# Designing a nanobody against Tindallia 8-oxo-dGTP diphosphatase

The target is 8-oxo-dGTP diphosphatase from Tindallia, possibly a single domain of it: MIHVTAAILRNESNKILIARRPPGKNLAGYWEFPGGKIEENESPEESLKRELKEEMNITVEVGKQLGETTHTYDTFTVHLMLYETALLSGDIQLKEHDRMAWVAAEELLDYLMAPADLPMIENLINTD

The starting nanobody, numbered sequentially rather than by an antibody scheme, is: EVQLVESGGGLVQAGGSLRLSCVASGITGGLKYMAWYRQPPGNERDWVATIFKEIIRYADSVKGRFTVSRDNAKNTLYLQMNSLEPEDTATYYCWDNYHAIWGQGTLVTVSS

Here is the predicted structure of the unmutated complex.
Amino acid sequence: MIHVTAAILRNESNKILIARRPPGKNLAGYWEFPGGKIEENESPEESLKRELKEEMNITVEVGKQLGETTHTYDTFTVHLMLYETALLSGDIQLKEHDRMAWVAAEELLDYLMAPADLPMIENLINTD
Amino acid sequence: EVQLVESGGGLVQAGGSLRLSCVASGITGGLKYMAWYRQPPGNERDWVATIFKEIIRYADSVKGRFTVSRDNAKNTLYLQMNSLEPEDTATYYCWDNYHAIWGQGTLVTVSS
């Protein structure tokens, strides 16, 4: 089982950040909430701060867990933990992803979202 | 094991209509997380419409002209395309987002 954290990072218009996976990676061209695999001896909070700094060159504050889900692919299972996240400093620089977008929760379904993220999208739409 | 097969594409005059079908095999529990995409010649694949449980979303460019529906008894997703324009020319793909499976596509050509 792979443990993954992801950020629900909102801007001033209450839109949520998503980013598109680049060519050559698993699920290339799929959109996702930014985050990544939790490393050994790392808390979910530490993981998410590190991933957003590495992927986007931003410093964030990690808030409460908004939910979690498990998604089974053919050969492995992902345990996804979703966190409320606030931008503390920095301008987003895409260091891993090839595109980004700010989207309203109900507009998330307009994007080719990674399968693991789908159950959490339903929750986001239902909670405003 | 899960397989999607699109059909119903073809050549149509501008202003005409087509109905696309996407037949799914190997799926149990119905077609809850499905979408239509299209790839115009020489371009990236563009989102057209999504059916997600009871929520249906359409791209602005097709709103009011295209209607997605499903028949879970037949494991079939439909795209009814009306008032077709040359800009709708593309290969249309069915997508099952839960299984991350694409169909093979069906070509739609709209002549002016």
């Amino acid at each position: 089982m792979i443990h993954v954290t992801a950020a629900i990072l909102r801007n001033e218009s209450n839109k949520i950040l998503i980013a598109r996976r680049p060519p050559g990676k698993n699920l290339a061209g799929y959109w996702e909430f930014p985050g990544g695999k939790i490393e050994e001896n790392e808390s979910p909070e530490e993981s998410l701060k590190r991933e957003l700094k590495e992927e986007m060159n931003i410093t964030v504050e990690v808030g409460k867990q908004l939910g979690e889900t498990t998604h089974t692919y053919d050969t492995f299972t992902v345990h996804l933990m979703l966190y409320e996240t606030a931008l503390l400093s920095g301008d987003i620089q895409l260091k891993e992803h090839d595109r980004m977008a700010w989207v309203a929760a109900e507009e998330l379904l307009d994007y080719l979202m990674a399968p693991a993220d789908l159950p959490m999208i339903e929750n986001l739409i239902n909670t405003d | 094991e899960v397989q999607l097969v699109e059909s119903g594409g073809g050549l149509v005059q501008a202003g005409g209509s087509l109905r696309l079908s996407c037949v799914a095999s190997g799926i149990t529990g119905g077609l809850k997380y499905m979408a239509w995409y299209r790839q115009p010649p020489g371009n990236e694949r563009d989102w057209v419409a999504t059916i997600f449980k009871e929520i249906i979303r359409y791209a602005d460019s097709v709103k009011g002209r295209f209607t997605v529906s499903r028949d879970n008894a037949k494991n079939t997703l439909y795209l009814q395309m009306n008032s077709l324009e040359p800009e709708d020319t593309a290969t249309y793909y069915c997508w099952d987002n839960y299984h991350a499976i694409w169909g093979q596509g069906t070509l739609v050509t709209v002549s002016s």

All structures and binding changes described here are computed predictions, and none has been confirmed by measurement.

1. Ile55Lys, in CDR2, is predicted to strengthen binding greatly and becomes the template, the best design so far and the basis for further substitutions. Isoleucine packs against target Leu109 and Ile125, whereas lysine only grazes target Ile125 and Asn126. Elsewhere, binder Tyr33 and Tyr98 settle onto target Leu118, and binder Arg57 gains a salt bridge to target Glu107. Lysine's own contacts do not explain the gain, though a positive charge may suit this acidic surface.

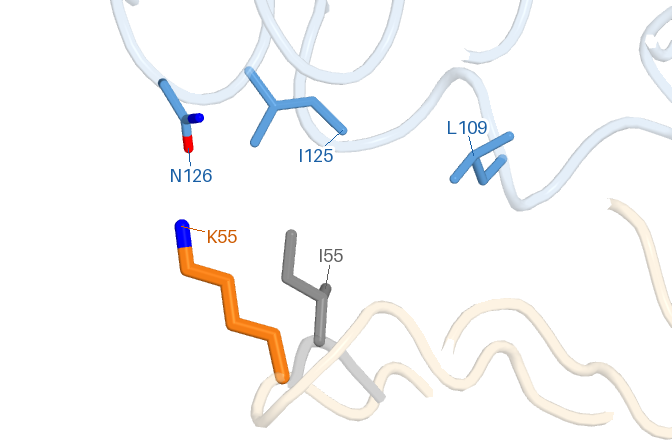
Ile55Lys beside target Leu109, Ile125 and Asn126, with the old side chain gray, the new one orange and target residues blue. These views use one predicted model apiece and draw its polar contacts as dashes; the text counts only contacts that most of the models share.

2. Tyr33Leu/Tyr98Asp, spanning CDR1 and CDR3, underperforms badly in silico. In the template both tyrosines rest on target Leu118, and Tyr33 also hydrogen-bonds to target Glu122. The mutant cannot be placed on the target with confidence. Leucine has no hydroxyl to offer and aspartate brings negative charge toward an acidic face, so either could be responsible.

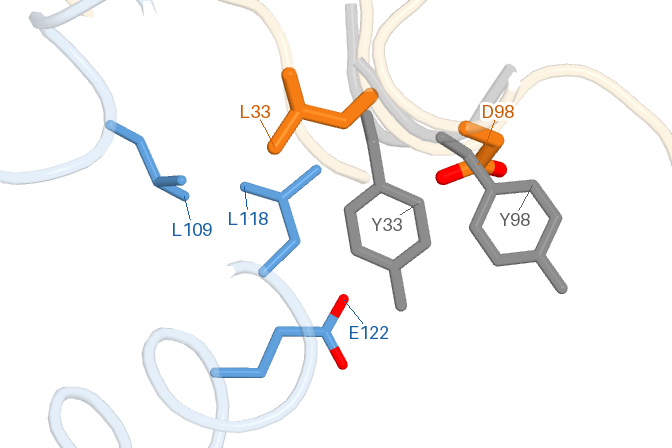
Tyr33Leu/Tyr98Asp with target Leu109, Leu118 and Glu122.

3. Tyr33Asp on its own is far inferior by the score. A ring that covers target Leu118 and donates a hydrogen bond to target Glu122 gives way to a carboxylate close to that same glutamate. Binder Trp95 also loses its packing on target Tyr30, and binder Tyr98 leaves target Leu118. Charge repulsion probably compounds the loss of the ring.

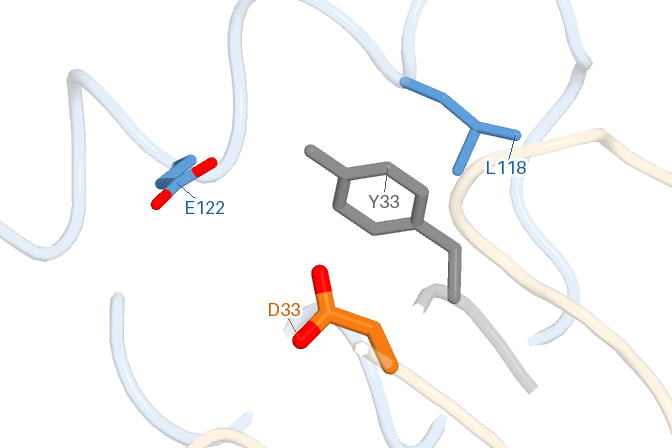
Tyr33Asp with target Leu118 and Glu122.

4. Tyr33Asn/Trp95Ser, in CDR1 and CDR3, is predicted to weaken binding sharply. Asn33 only brushes target Leu118, and Ser95 makes no lasting contact where tryptophan lay against target Tyr30 and Leu112. Binder Tyr98 and Ala100 pick up target His71 and Tyr30, respectively, while binder Thr50 and Phe52 lose packing on target Leu109 and Ile125. Removing two aromatic rings likely leaves hydrophobic surface uncovered, but their shares cannot be separated.

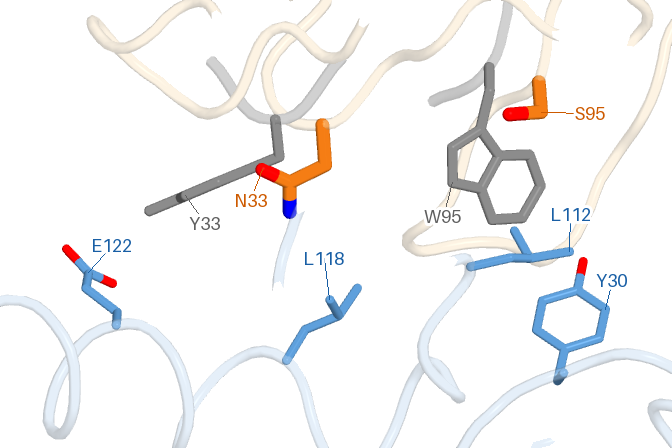
Tyr33Asn/Trp95Ser with target Tyr30, Leu112, Leu118 and Glu122.

5. The CDR3 mutant Tyr98Lys outperforms the template in silico and replaces it. Tyrosine packs on target Leu118, yet lysine has no steady partner. Binder Tyr33 shifts its packing from target Leu118 to Glu122, binder Thr50 gains a hydrogen bond to target Asp110, and the bridge from binder Arg57 to target Glu107 disappears. This reshuffling gives no clear explanation, though long-range attraction to the target's acidic residues is plausible.

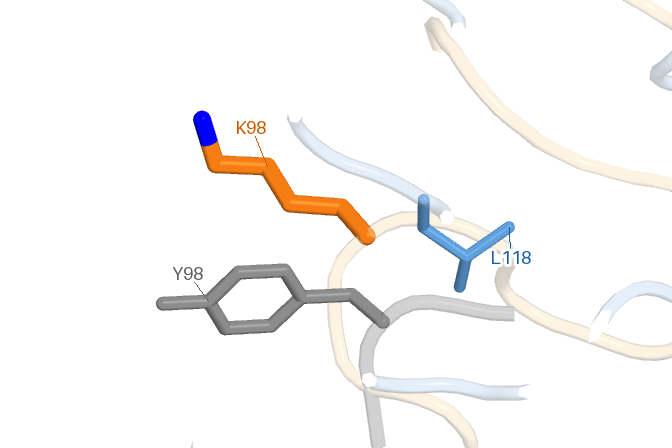
Tyr98Lys with target Leu118.

6. Tyr33Asn/Arg57Met, in CDR1 and CDR2, scores as far inferior. The template's Arg57 forms a salt bridge with target Asp110, hydrogen-bonds to the backbone of target Glu106 and lies against target Glu107, while its Tyr33 packs on target Glu122. No reliable pose emerges for the mutant. Methionine is long and flexible like arginine but cannot make a salt bridge, although the missing tyrosine may matter as much.

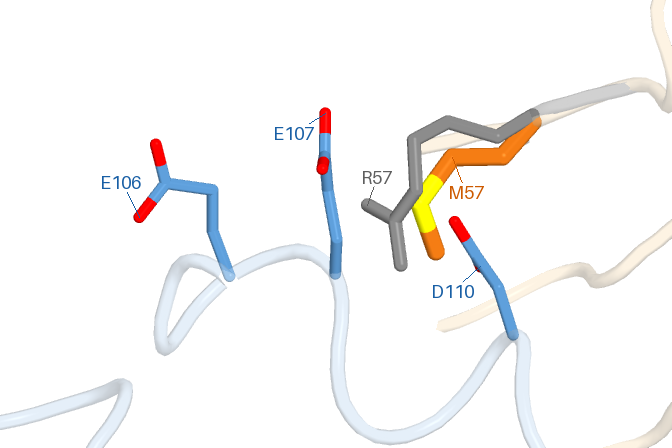
Arg57Met, from the double mutant overlaid on the template's pose, with target Glu106, Glu107 and Asp110.

7. With Phe52Ile/Arg57Asn, both in CDR2, binding is predicted to weaken markedly. The template's Phe52 packs on target Leu109 and Ile125, and its Arg57 engages target Glu106, Glu107 and Asp110. The mutant's position on the target is uncertain. Isoleucine keeps the hydrophobicity without the flat ring, and asparagine keeps hydrogen bonding without the reach or charge; the result does not tell these losses apart.

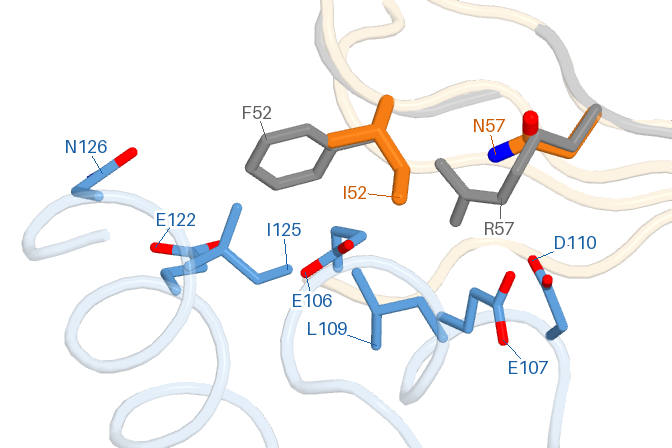
Phe52Ile/Arg57Asn overlaid on the template's pose, with target Glu106, Glu107, Leu109, Asp110, Glu122, Ile125 and Asn126.

8. Ala100Met, in CDR3, underperforms by a wide margin in silico. Alanine touches target Pro115, and methionine extends this to target Leu27, Tyr30 and Tyr73. However, binder Tyr37 loses its hydrogen bond to the backbone of target Leu112, binder Thr50 loses its bond to target Asp110, and binder Tyr33 comes off target Glu122. The larger side chain seems to win local contacts by disturbing the fit elsewhere.

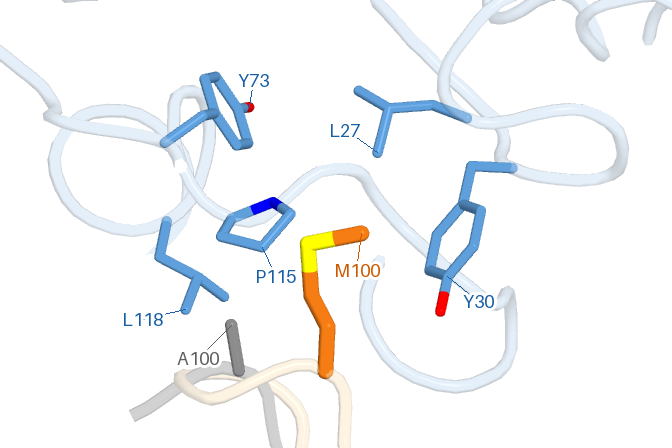
Ala100Met with target Leu27, Tyr30, Tyr73, Pro115 and Leu118.

9. Phe52Asp, in CDR2, is predicted to weaken binding severely. The ring that lies on target Leu109 and Ile125 is gone, and no trustworthy pose remains. A short, charged side chain is probably a poor cover for these hydrophobic residues, particularly with target glutamates nearby.

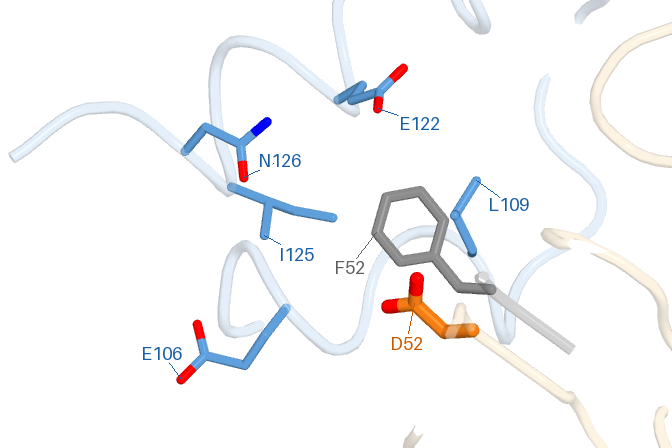
Phe52Asp with target Glu106, Leu109, Glu122, Ile125 and Asn126.

10. By the score, the CDR2 mutant Arg57Tyr is far inferior, and it has no dependable pose. Tyrosine is large and can donate a hydrogen bond, but it cannot reproduce arginine's salt bridge to target Asp110. This single substitution suggests that bulk and polarity are not enough beside target Glu106 and Glu107.

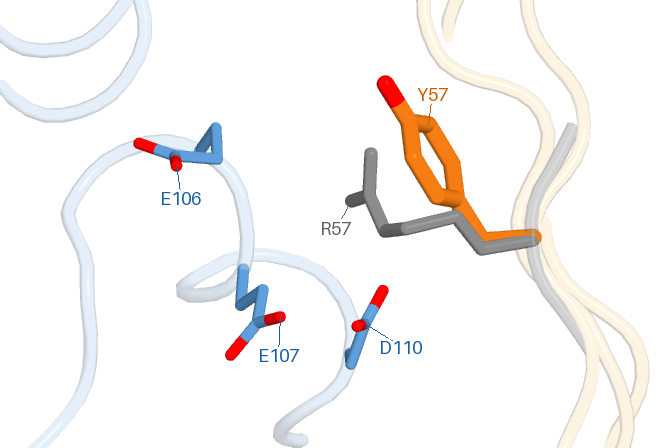
Arg57Tyr overlaid on the template's pose, with target Glu106, Glu107 and Asp110.

11. Arg57His underperforms heavily in silico, again without a confident placement. Histidine is shorter than arginine and mostly uncharged at neutral pH, so it is unlikely to hold target Asp110 or reach the backbone of target Glu106. Like methionine, asparagine and tyrosine here, it lacks the long, positively charged side chain that this acidic cluster appears to need.

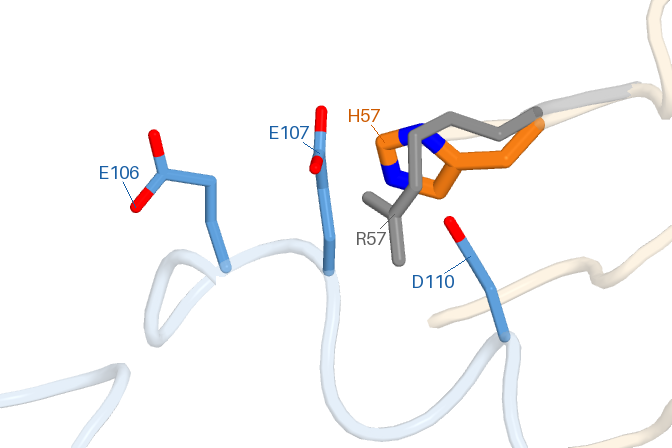
Arg57His overlaid on the template's pose, with target Glu106, Glu107 and Asp110.

12. Tyr33Thr/Thr50Phe, in CDR1 and CDR2, is predicted to weaken binding greatly. The template's Thr50 packs on target Leu109 and hydrogen-bonds to both its backbone and target Asp110, while its Tyr33 leans on target Glu122. The mutant's binding geometry is unresolved. Phenylalanine cannot make those hydrogen bonds and threonine lacks tyrosine's reach, so both are plausible causes.

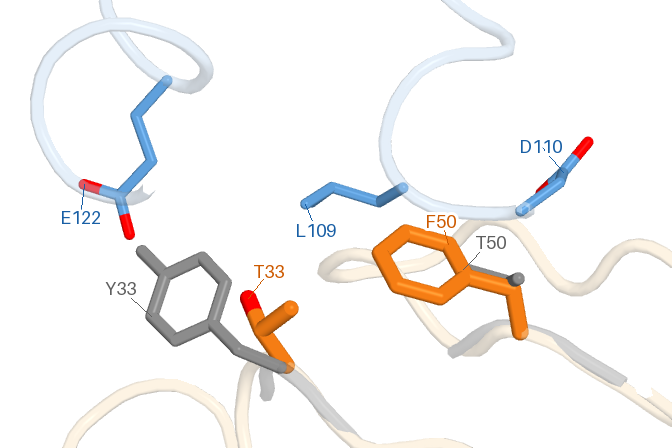
Tyr33Thr/Thr50Phe overlaid on the template's pose, with target Leu109, Asp110 and Glu122.

13. Ala100Leu, in CDR3, proves far inferior by the score. Leucine keeps alanine's contact with target Pro115 and adds target Tyr30, and binder Arg57 gains packing on target Asp110. Against that, binder Trp102 loses its hydrogen bond to target Tyr30, while binder Tyr37 and Tyr33 lose packing on target Leu112 and Glu122, respectively. As with methionine, extra bulk appears to unseat other contacts.

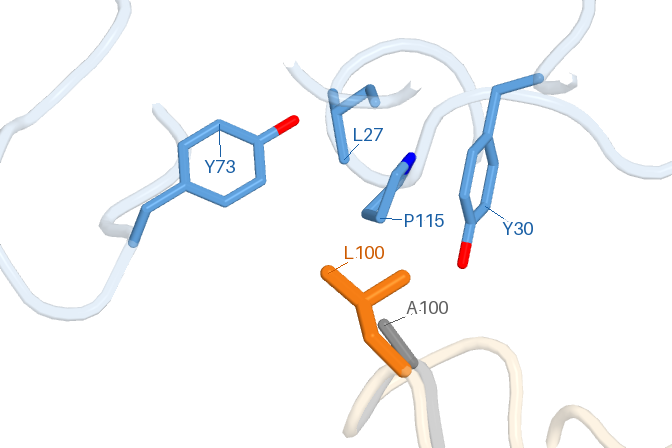
Ala100Leu with target Leu27, Tyr30, Tyr73 and Pro115, the template overlaid on the mutant's pose.

14. Asn97Glu, in CDR3, underperforms in silico. Both side chains pack on target Leu109 and Leu118. Binder Arg57 trades its hydrogen bond to the backbone of target Glu106 for a salt bridge to target Glu107, and binder Tyr33 and Trp95 gain packing on target Leu118 and Pro115, respectively. The contacts do not account for the decline, but holding a carboxylate against two leucines may be costly.

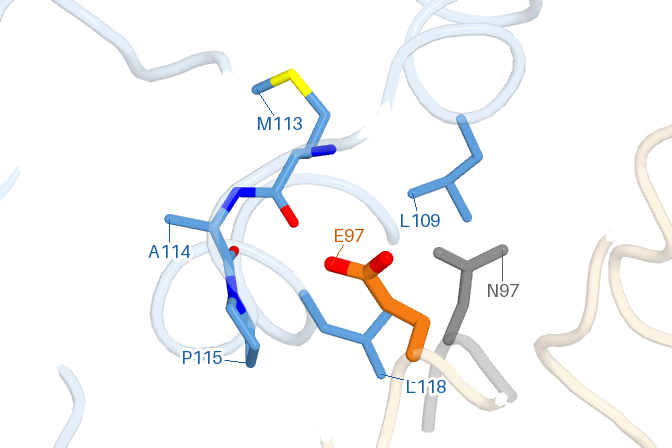
Asn97Glu with target Leu109, Met113, Ala114, Pro115 and Leu118.

15. Asn97Trp/Lys98Arg, both in CDR3, is predicted to strengthen binding and becomes the template. Trp97 retains the packing on target Leu109 and Leu118 and adds a hydrogen bond to the backbone of target Met113. Arg98 skims target Leu118, where lysine had no steady contact. Binder Tyr33 and Lys53 gain packing on target Leu118 and Glu122, respectively, and binder Arg57 bridges to target Glu107, although the hydrogen bonds to target Asp110 and the Glu106 backbone are lost. An indole seems well suited to a hydrophobic site edged by backbone, but the credit belongs to the pair.

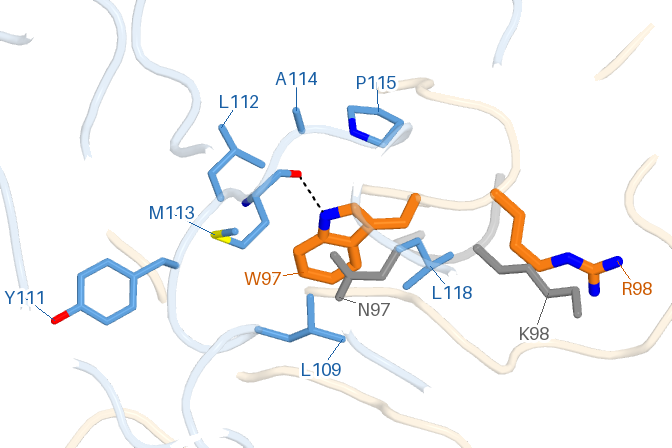
Asn97Trp/Lys98Arg with target Leu109, Tyr111, Leu112, Met113, Ala114, Pro115 and Leu118.

16. Trp97Gln is far inferior to the new template by the score. Glutamine makes only glancing contact with target Leu109 and Leu118 and misses the hydrogen bond to target Met113. Binder Lys53 and Trp95 also lose packing on target Glu122 and Pro115, respectively. Because Arg98 is unchanged, this shows that the tryptophan matters to the prediction, probably by filling the site better than a smaller polar residue can.

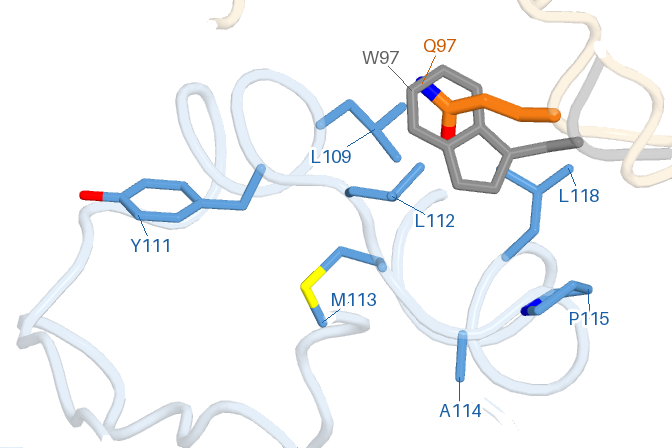
Trp97Gln with target Leu109, Tyr111, Leu112, Met113, Ala114, Pro115 and Leu118.

17. Phe52Glu, in CDR2, is predicted to weaken binding. Phenylalanine contacts target Leu109, Glu122 and Ile125, but glutamate keeps only Leu109. Binder Lys53 and Arg57 lose their salt bridges to target Glu122 and Glu107, respectively. Hydrogen bonds to target Asp110 and the Glu106 backbone return, and binder Tyr33 reaches target Leu109. The penalty is milder than aspartate's on the earlier template, perhaps because the longer side chain preserves some packing.

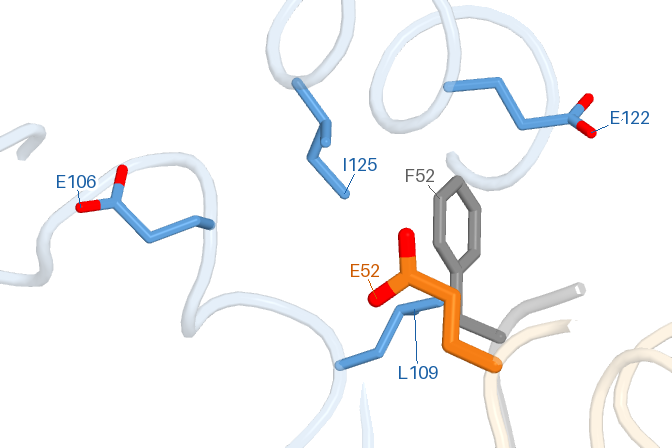
Phe52Glu with target Glu106, Leu109, Glu122 and Ile125.

18. Thr50Phe, in CDR2, underperforms drastically in silico and yields no credible pose. Threonine both packs on target Leu109 and hydrogen-bonds to its backbone, whereas phenylalanine has no hydroxyl and may be too large for the space. This substitution is therefore damaging even with binder Tyr33 intact.

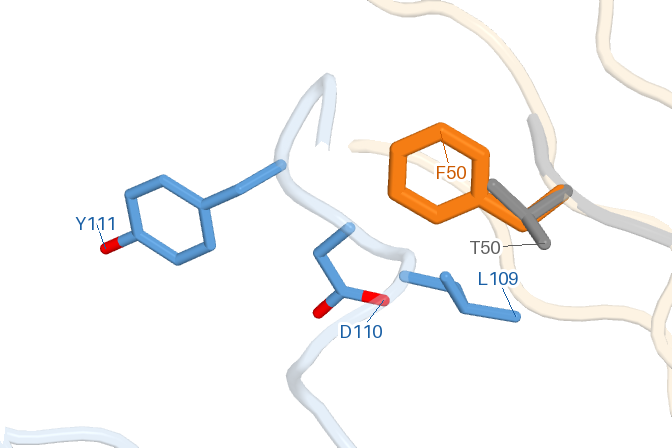
Thr50Phe overlaid on the template's pose, with target Leu109, Asp110 and Tyr111.

The best design overall is mutant 15, which carries Ile55Lys/Asn97Trp/Tyr98Arg relative to the start. It has a confidently modelled interface and is predicted to bind far more strongly than the starting nanobody. Its sequence is: EVQLVESGGGLVQAGGSLRLSCVASGITGGLKYMAWYRQPPGNERDWVATIFKEKIRYADSVKGRFTVSRDNAKNTLYLQMNSLEPEDTATYYCWDWRHAIWGQGTLVTVSS

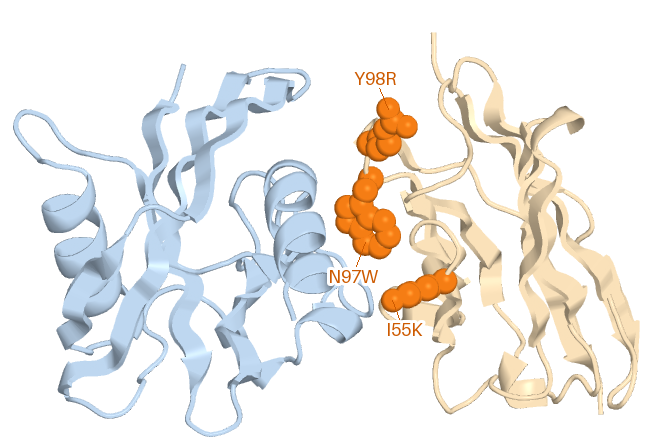
The whole final complex, with the target pale blue, the binder pale orange and the side chains that differ from the start as orange spheres.

The predictions favor a binder that covers the target's hydrophobic patch with aromatic rings. Binder Trp97 lies on target Leu109 and Leu118 and bonds to the Met113 backbone, binder Phe52 covers target Leu109 and Ile125, and binder Tyr33 joins target Leu118 to Glu122. Binder Trp95 packs on target Tyr30, Leu112 and Pro115, though it is never substituted alone. Framework residues Tyr37 and Trp102 on target Leu112, Trp47 on target Asp110 and Glu44 paired with target Arg20 complete the interface but are untested.

Around this patch, the predictions favor positive charge. Binder Arg57 pairs with target Glu107 and Asp110, and no replacement tried is tolerated. Binder Lys53, also untested, pairs with target Glu122. Basic residues at binder positions 55 and 98 are preferred despite making little direct contact.

Two binder positions appear to need small side chains: threonine at 50, which bonds to the backbone of target Leu109, and alanine at 100, against target Pro115. The predictions argue against added bulk at either, against acidic residues at binder positions 33, 52 and 97, and against gaining local contacts at the expense of the rest of the interface.